The target was a DNA-binding ferritin-like protein (Dps family) from Actinomycetes.

Target sequence: MNNLLNRLVGDKKAWKRMEARAAELPADYRTVYSEMKSYMWRFTAGDGMDIVAILRDVLDLFETEAAAGRPVVEVTGTDLAAFCDAWLPEQHDAYRDKLRANLNEVAQKLS

Starting nanobody (VHH), numbered sequentially: QVQLVESGGGLVQPGGSLRLSCAASGFTNKILIMGWYRQAPGKQRELVARFLRRKLPYYADSVKGRFTISGDNAKNTVYLQMNSLKPEDTAVYYCNALTRDSYGGYTLEEYWGQGTQVTVSS

This is the structural model for those sequences.
Amino acid sequence: MNNLLNRLVGDKKAWKRMEARAAELPADYRTVYSEMKSYMWRFTAGDGMDIVAILRDVLDLFETEAAAGRPVVEVTGTDLAAFCDAWLPEQHDAYRDKLRANLNEVAQKLS
Amino acid sequence: QVQLVESGGGLVQPGGSLRLSCAASGFTNKILIMGWYRQAPGKQRELVARFLRRKLPYYADSVKGRFTISGDNAKNTVYLQMNSLKPEDTAVYYCNALTRDSYGGYTLEEYWGQGTQVTVSS
């Protein structure tokens, strides 16, 4: 996990700062954030910067809501997968976008 | 000037319906969450419904199935359709928005409307 993320993330210092921020979240938020990372990385396209930008916004939200004293389930609801999916690109299934990117890479390698 | 302006409150009989609107203006940053809170006399303000990135609704258990939050991206507006209203729904309803701080911090700023009164009584 960490080695793949390091290869995919263009700014390793920014990523380490995000991980440090996440570690300071209350326990319920930390658990959810960790599970979101694992789920969302399955939908990466390209260098993963889209997922990093999403996780930064999620982290900002979680810090704000935790500071307000809200339980994490009031932020995410009980359907955590639906919460995660709401952050992912809305145009196409992320899996479908990944398949399209793979086809284009084959074409580029043949040119 | 950032503003949230609520409308649509009023007096209604039990079982009736109302539709609240909240128009957001003056926001220069992306709004991540818009939603509705309510406060009855002598009670703390409580979450009613929220709308994550104009995609995913969340509802308090007390209103689930009766209230629907929706949005209009073209008008930068969020709505709360309230059906099957009960006297317990009587409260001042406040629009709320969370957006990125304009000075670039790692936190979001909360903005509140002035509220609209909903009264459900026979």

Nothing was measured in the lab; every structure and every effect came from computational prediction.

The first variant was R53L, in CDR2. The starting binder could not be placed reliably on the target, so Arg53 had no known partners. Once R53L was in place, the binder was predicted to bind more tightly, and this became the parent sequence. Leu53 lay against target Trp87, whose ring probably suited a compact hydrophobic side chain better than a charged one.

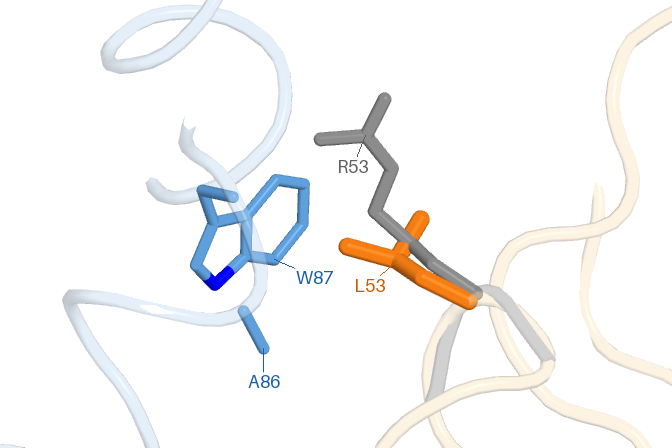
R53L near target Ala86 and Trp87, with the old side chain gray, the new one orange and target residues blue. Throughout, dashed lines are the polar contacts of just the one model drawn; some don't hold up in repeat predictions, and the text doesn't count them.

R50N/Y106H changed Arg50 in CDR2, which hydrogen-bonded to the target's Glu74 backbone and touched Val75, and Tyr106 in CDR3, which grazed target Asp60. When these mutations were introduced, predicted affinity held, and the parent stayed. Asn50 had no lasting contact, while His106 rested on target Arg21. The arginine's contacts seemed dispensable, at least in this pairing.

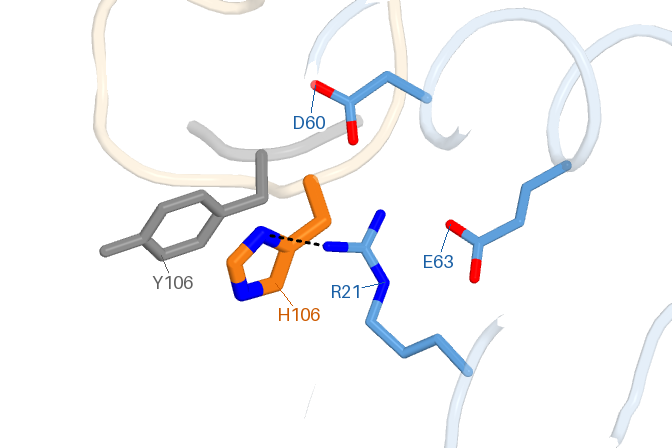
Y106H near target Arg21, Asp60 and Glu63.

R50I/Y106H replaced the same two residues, with isoleucine now taking over from the arginine beside target Glu74 and Val75. In its presence, modelled binding appeared diminished, and it was dropped. No reliable complex emerged. Only position 50 differed from the previous variant, suggesting that this site tolerated a small polar residue better than a branched hydrophobic one.

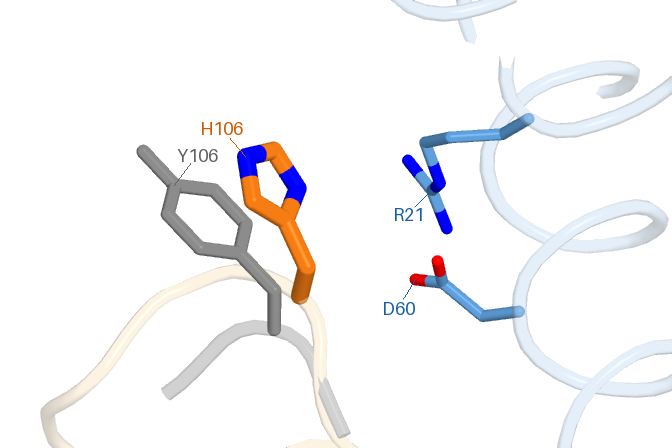
Y106H near target Arg21 and Asp60.

K55R altered a CDR2 lysine that touched target Ala86 and hydrogen-bonded to the backbone of Ala86 and Leu88. With it, the binder was predicted to bind as before, and the parent was retained. Arg55 preserved those interactions and added a salt bridge to target Asp93, which apparently contributed little.

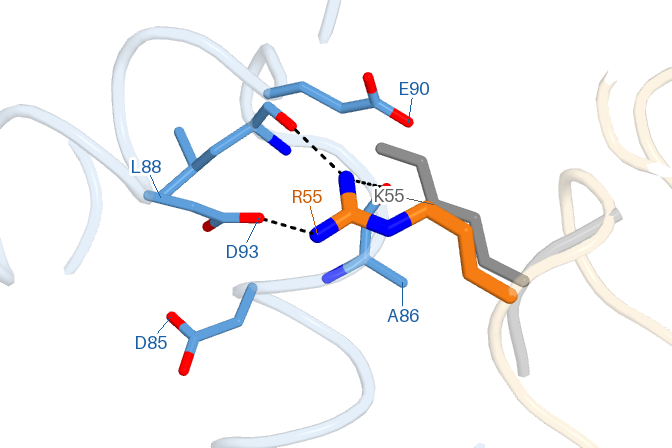
K55R near target Ala86, Leu88 and Asp93.

Y103D changed a CDR3 tyrosine with no persistent target contact. When it was put into the binder, computed affinity held, and the parent stayed. Asp103 also found no partner, so the position probably lay outside the interface.

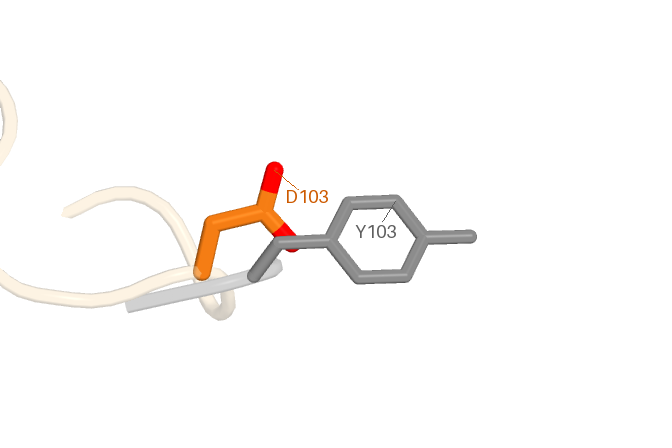
Y103D, with no target residue close enough to draw.

Y106P replaced the tyrosine that brushed target Asp60. In its presence, predicted binding appeared unaffected, and it was not carried forward. Pro106 only skimmed target Arg21, Asp60 and Glu63, suggesting a peripheral position that did not need an aromatic ring.

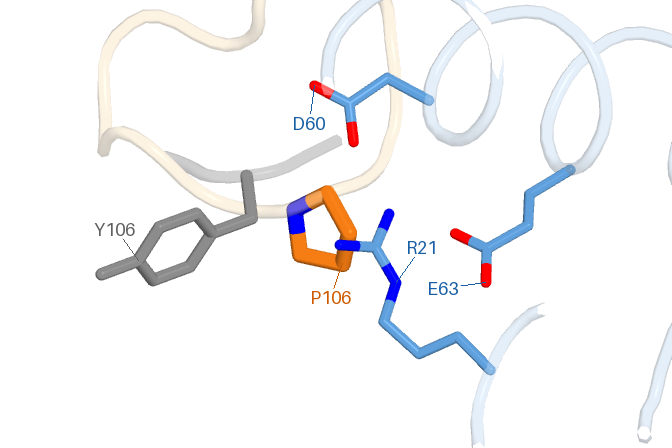
Y106P near target Arg21, Asp60 and Glu63.

K30M/R50I changed Lys30 in CDR1, salt-bridged to target Asp57, and Arg50, beside target Glu74 and Val75. Once both were in place, the binder was predicted to bind far more loosely, and the variant was discarded. It had no dependable placement. Ile50 had already looked unfavorable, and losing the salt bridge may have compounded the problem.

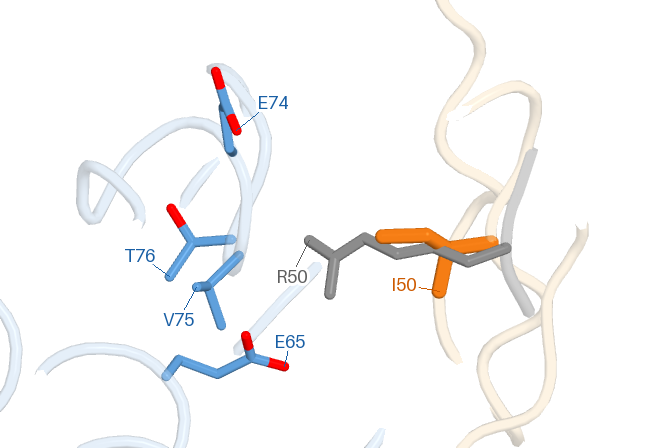
R50I overlaid on the parent's pose, near target Glu65, Glu74 and Val75.

L52P/L108Q replaced Leu52 in CDR2, which lay against target Phe83 and Trp87, and Leu108 in CDR3, which lay against target Asp60 and Leu61. When the pair went in, predicted affinity fell sharply, and the parent stayed. The complex could not be modelled with confidence. Both mutations probably weakened hydrophobic packing, and proline may also have distorted the loop.

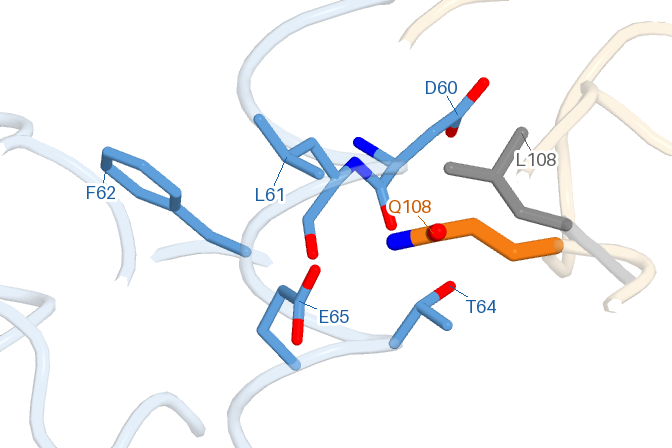
L108Q overlaid on the parent's pose, near target Asp60, Leu61 and Thr64.

R50K/K55M altered the binder's hydrogen-bond donors to the target backbone, Arg50 at Glu74 and Lys55 at Ala86 and Leu88. In its presence, computed binding appeared greatly diminished, and it was rejected. No convincing pose remained. Methionine's side chain could not donate the lysine's hydrogen bonds, a plausible cause, although R50K may also have mattered.

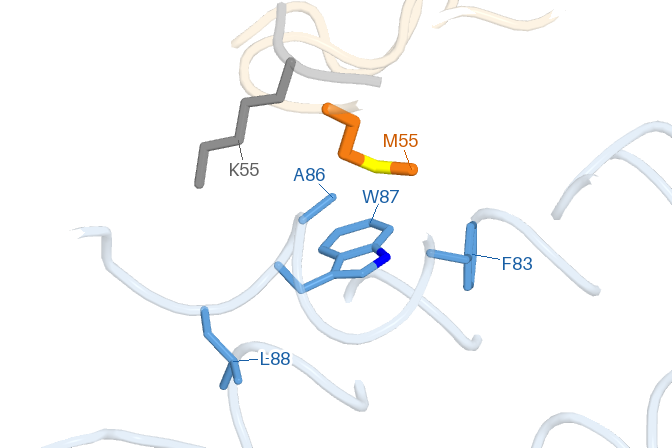
K55M overlaid on the parent's pose, near target Ala86, Trp87 and Leu88.

L32Y/L52G/Y58P changed Leu32 in CDR1, which grazed target Asp57, Leu52, on target Phe83 and Trp87, and Tyr58 in CDR2, on target Glu74 and Gly77. With these mutations, the binder was predicted to bind much more loosely, and the parent was kept. The binding mode was unresolved. Glycine would have left the aromatic patch uncovered, though the other mutations could have shared the blame.

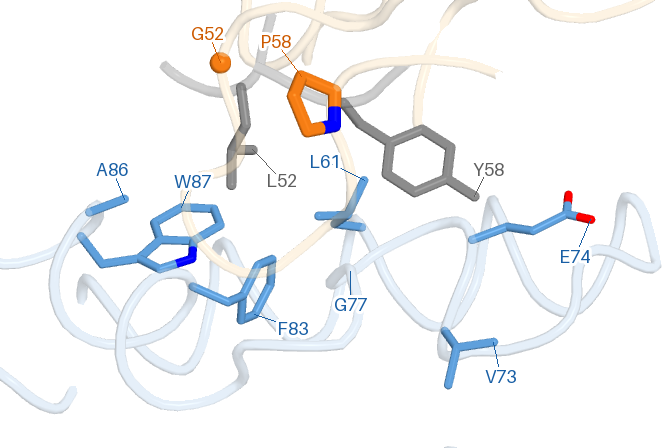
L52G and Y58P overlaid on the parent's pose, near target Glu74, Gly77, Phe83 and Trp87.

L32I/Y58I revisited the leucine near target Asp57 and the tyrosine on target Glu74 and Gly77. When it was put into the binder, predicted affinity rose, and it became the parent sequence. Ile32 reached target Trp87, and Ile58 settled on target Thr76 and Gly77. The binder's Leu47 also gained contact with target Glu74, and its Leu53 with target Ala86. The isoleucines may together have allowed a closer fit.

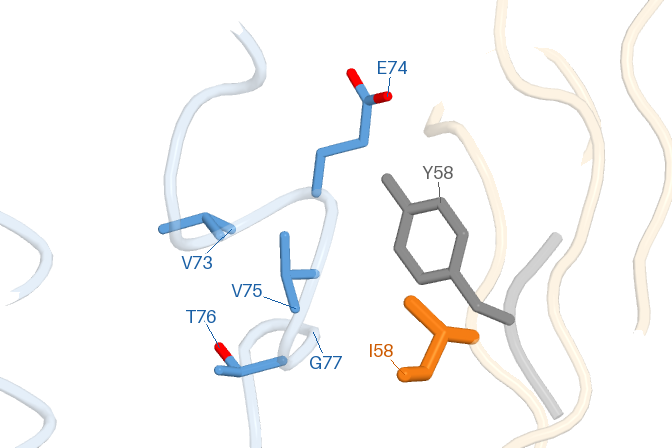
Y58I near target Glu74, Thr76 and Gly77.

L52N changed only the leucine on target Phe83 and Trp87. In its presence, modelled binding appeared severely diminished, and it was dropped. The binder no longer docked reliably. Asparagine is close to leucine in size but polar, so this patch most likely required a hydrophobic partner, consistent with the proline and glycine variants.

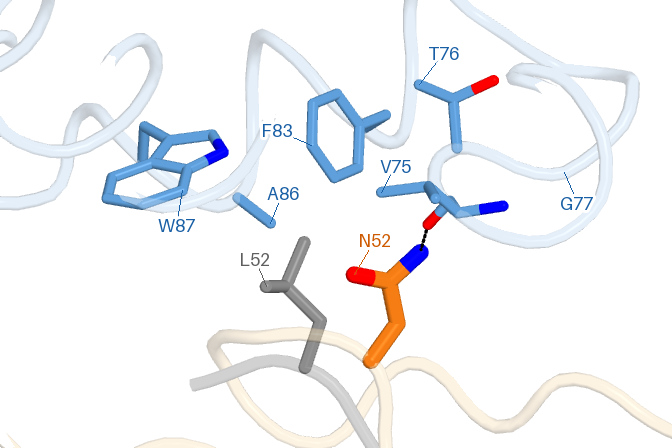
L52N near target Phe83, Ala86 and Trp87.

K55Y/Y106N/E110F replaced Lys55, bonded to the target's Ala86 and Leu88 backbone, Tyr106, now on target Arg21, and Glu110 in CDR3, salt-bridged to target Arg70. Once these were in place, the binder was predicted to bind far more loosely, and the parent stayed. No trustworthy pose was found. Position 106 had tolerated other changes, making the loss of either charged residue the likelier cause.

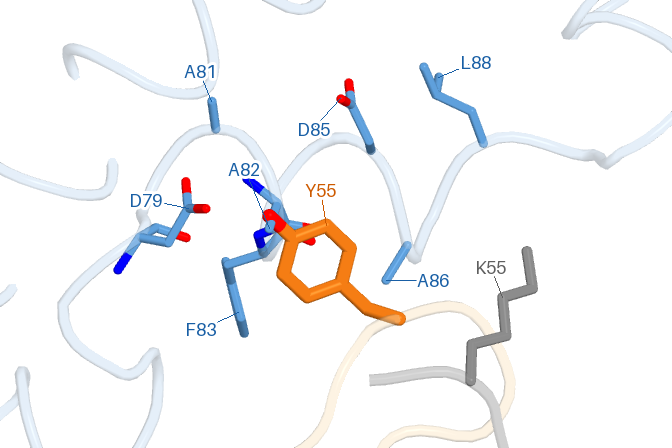
K55Y overlaid on the parent's pose, near target Ala82, Ala86 and Leu88.

L53M/I58F/L108I changed Leu53, on target Ala86 and Trp87, Ile58, on target Thr76 and Gly77, and Leu108, which touched target Asp60, Leu61 and Thr64 and hydrogen-bonded to Thr64 through its own backbone. When the set was introduced, computed affinity fell, and it was discarded. Met53 only grazed Ala86, Phe58 shifted to target Glu74 and Gly77, and Ile108 lost Leu61 and the hydrogen bond. These losses probably outweighed a new contact between binder Leu52 and target Ala86.

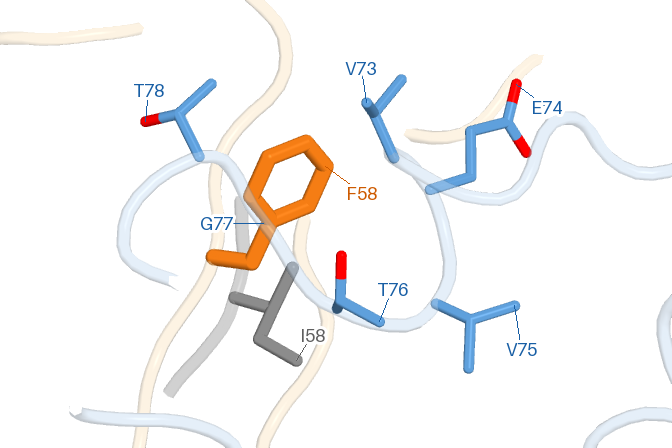
I58F near target Glu74, Thr76 and Gly77.

I33V/L108F altered Ile33 in CDR1, which rested on target Leu61, and Leu108, on target Asp60, Leu61 and Thr64. In its presence, predicted binding appeared enhanced, and it became the parent sequence. Val33 only brushed Leu61, while Phe108 kept the leucine's partners and backbone hydrogen bond. The contacts did not explain the gain.

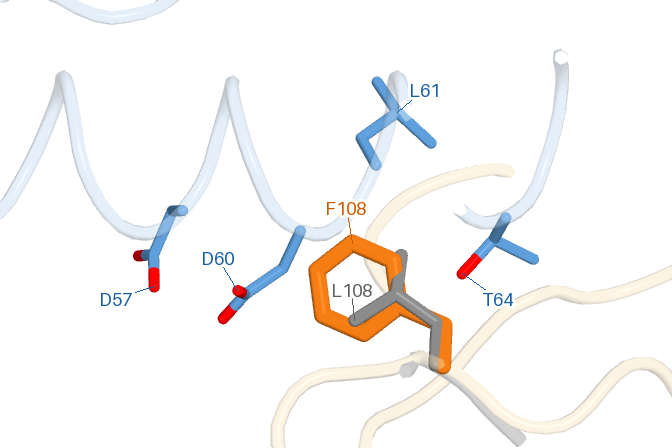
L108F near target Asp60, Leu61 and Thr64.

K55R/T99L/T107G changed Lys55, now touching and hydrogen-bonded to target Ala86, and two CDR3 threonines: Thr99, without a stable partner, and Thr107, which grazed target Asp60 and Thr64. With this set, the binder was predicted to bind as before, and the parent was retained. Arg55 bonded to the backbone of target Ala86 and Leu88, Leu99 found no partner, and Gly107 skimmed Asp60. Arginine again seemed an adequate substitute for lysine.

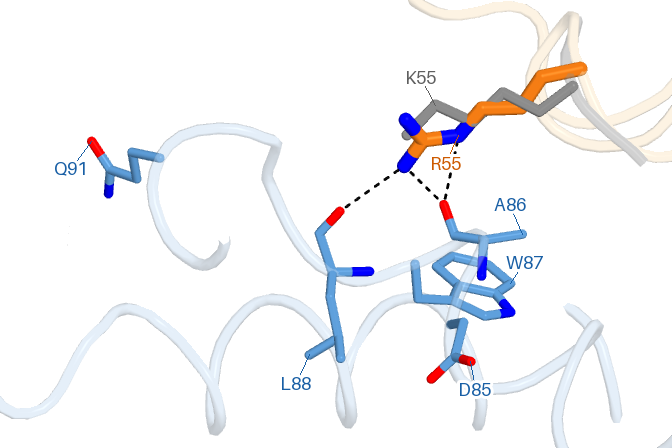
K55R near target Ala86, Trp87 and Leu88.

L53W/T107H/F108V replaced Leu53, on target Ala86 and Trp87, Thr107, at the edge of target Asp60 and Thr64, and Phe108, on target Asp60, Leu61 and Thr64. When it went into the binder, modelled affinity held, and the parent stayed. Val108 kept the phenylalanine's interactions, and His107 grazed Thr64. Trp53 had no lasting contact, and binder Lys55 stopped packing against Ala86. Why these losses cost so little was unclear, but Leu53 was apparently not indispensable here.

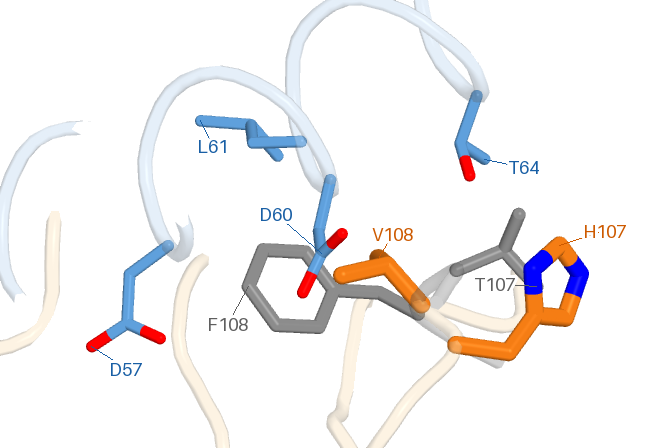
F108V and T107H near target Asp60, Leu61 and Thr64.

I58G/Y106N/F108T changed Ile58, on target Thr76 and Gly77, Tyr106, on target Arg21, and Phe108, on target Asp60, Leu61 and Thr64. In its presence, predicted binding appeared greatly diminished, and it was rejected. No confident complex formed. Removing the side chain at 58 while making 108 polar probably weakened separate packing sites, although no mutation was isolated.

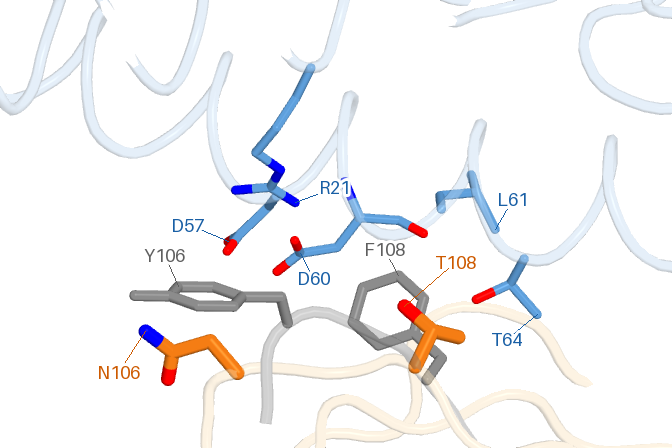
F108T and Y106N near target Arg21, Asp60, Leu61 and Thr64.

T28N/L98I/F108L altered Thr28 in CDR1, which had no steady partner, Leu98 in CDR3, on target Glu65, and Phe108, on target Asp60, Leu61 and Thr64. Once these were in place, the binder was predicted to bind more tightly, and this became the parent sequence. Asn28 made no stable contact, Ile98 moved onto target Leu61, and the restored Leu108 kept the packing without the backbone hydrogen bond. Ile98 may have gained a better-matched, hydrophobic neighbor, but its effect was not tested alone.

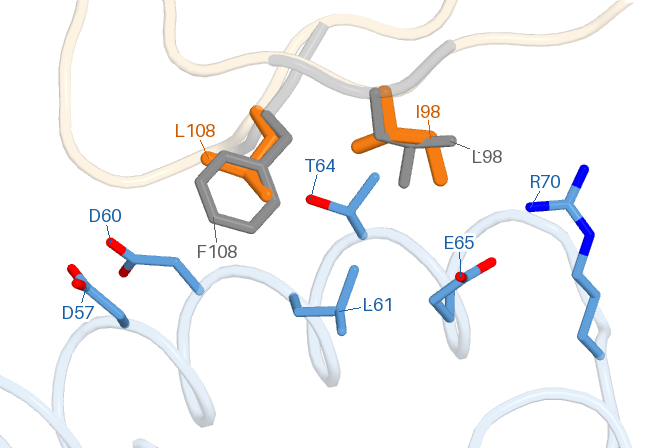
F108L and L98I near target Asp60, Leu61, Thr64 and Glu65.

This variant was the best overall and carried T28N/L32I/I33V/R53L/Y58I/L98I relative to the start. It was predicted to bind far better than the starting nanobody, though its modelled interface was only moderately confident.

Final sequence: QVQLVESGGGLVQPGGSLRLSCAASGFNNKIIVMGWYRQAPGKQRELVARFLLRKLPIYADSVKGRFTISGDNAKNTVYLQMNSLKPEDTAVYYCNAITRDSYGGYTLEEYWGQGTQVTVSS

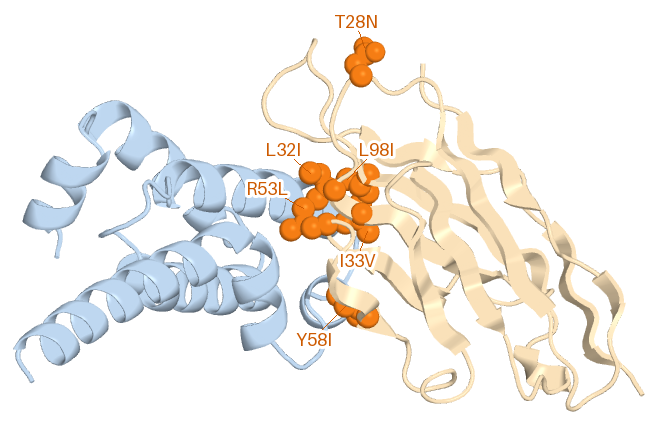
The final complex, with the target pale blue, the binder pale orange and side chains that differ from the start as orange spheres.

The predictions favored hydrophobic cover for two parts of this target. The helix bearing Ala82, Phe83, Ala86 and Trp87 was met by the binder's Leu52, Leu53 and Leu56. Leu52 had the strongest evidence of being required, and leucine was preferred over arginine at 53. Target Leu61 was met by binder Ile32, Ile98 and Leu108, with phenylalanine and valine also accommodated at 108. Between these regions, binder Ile58 rested on target Thr76, and framework Leu47 on target Glu74.

Polar interactions completed the modelled interface. Lysine or arginine at binder position 55 donated hydrogen bonds to the target backbone at Ala86 and Leu88. Binder Glu110 paired with target Arg70, and framework Tyr37 hydrogen-bonded to target Arg70 and Glu74. Binder Arg50 paired with target Glu65, and binder Arg100 with target Asp57 and Asp60, although they also sat near the like charges of target Arg70 and Arg56, respectively. Binder positions 99, 103, 106 and 107 looked more permissive.

The predictions argued most clearly against a polar residue at binder position 52, and also against isoleucine at 50. On the weaker evidence of combined mutations, they disfavored glycine or proline at 52 and 58, polar side chains at 108, and removing the charge at 30, 55 or 110.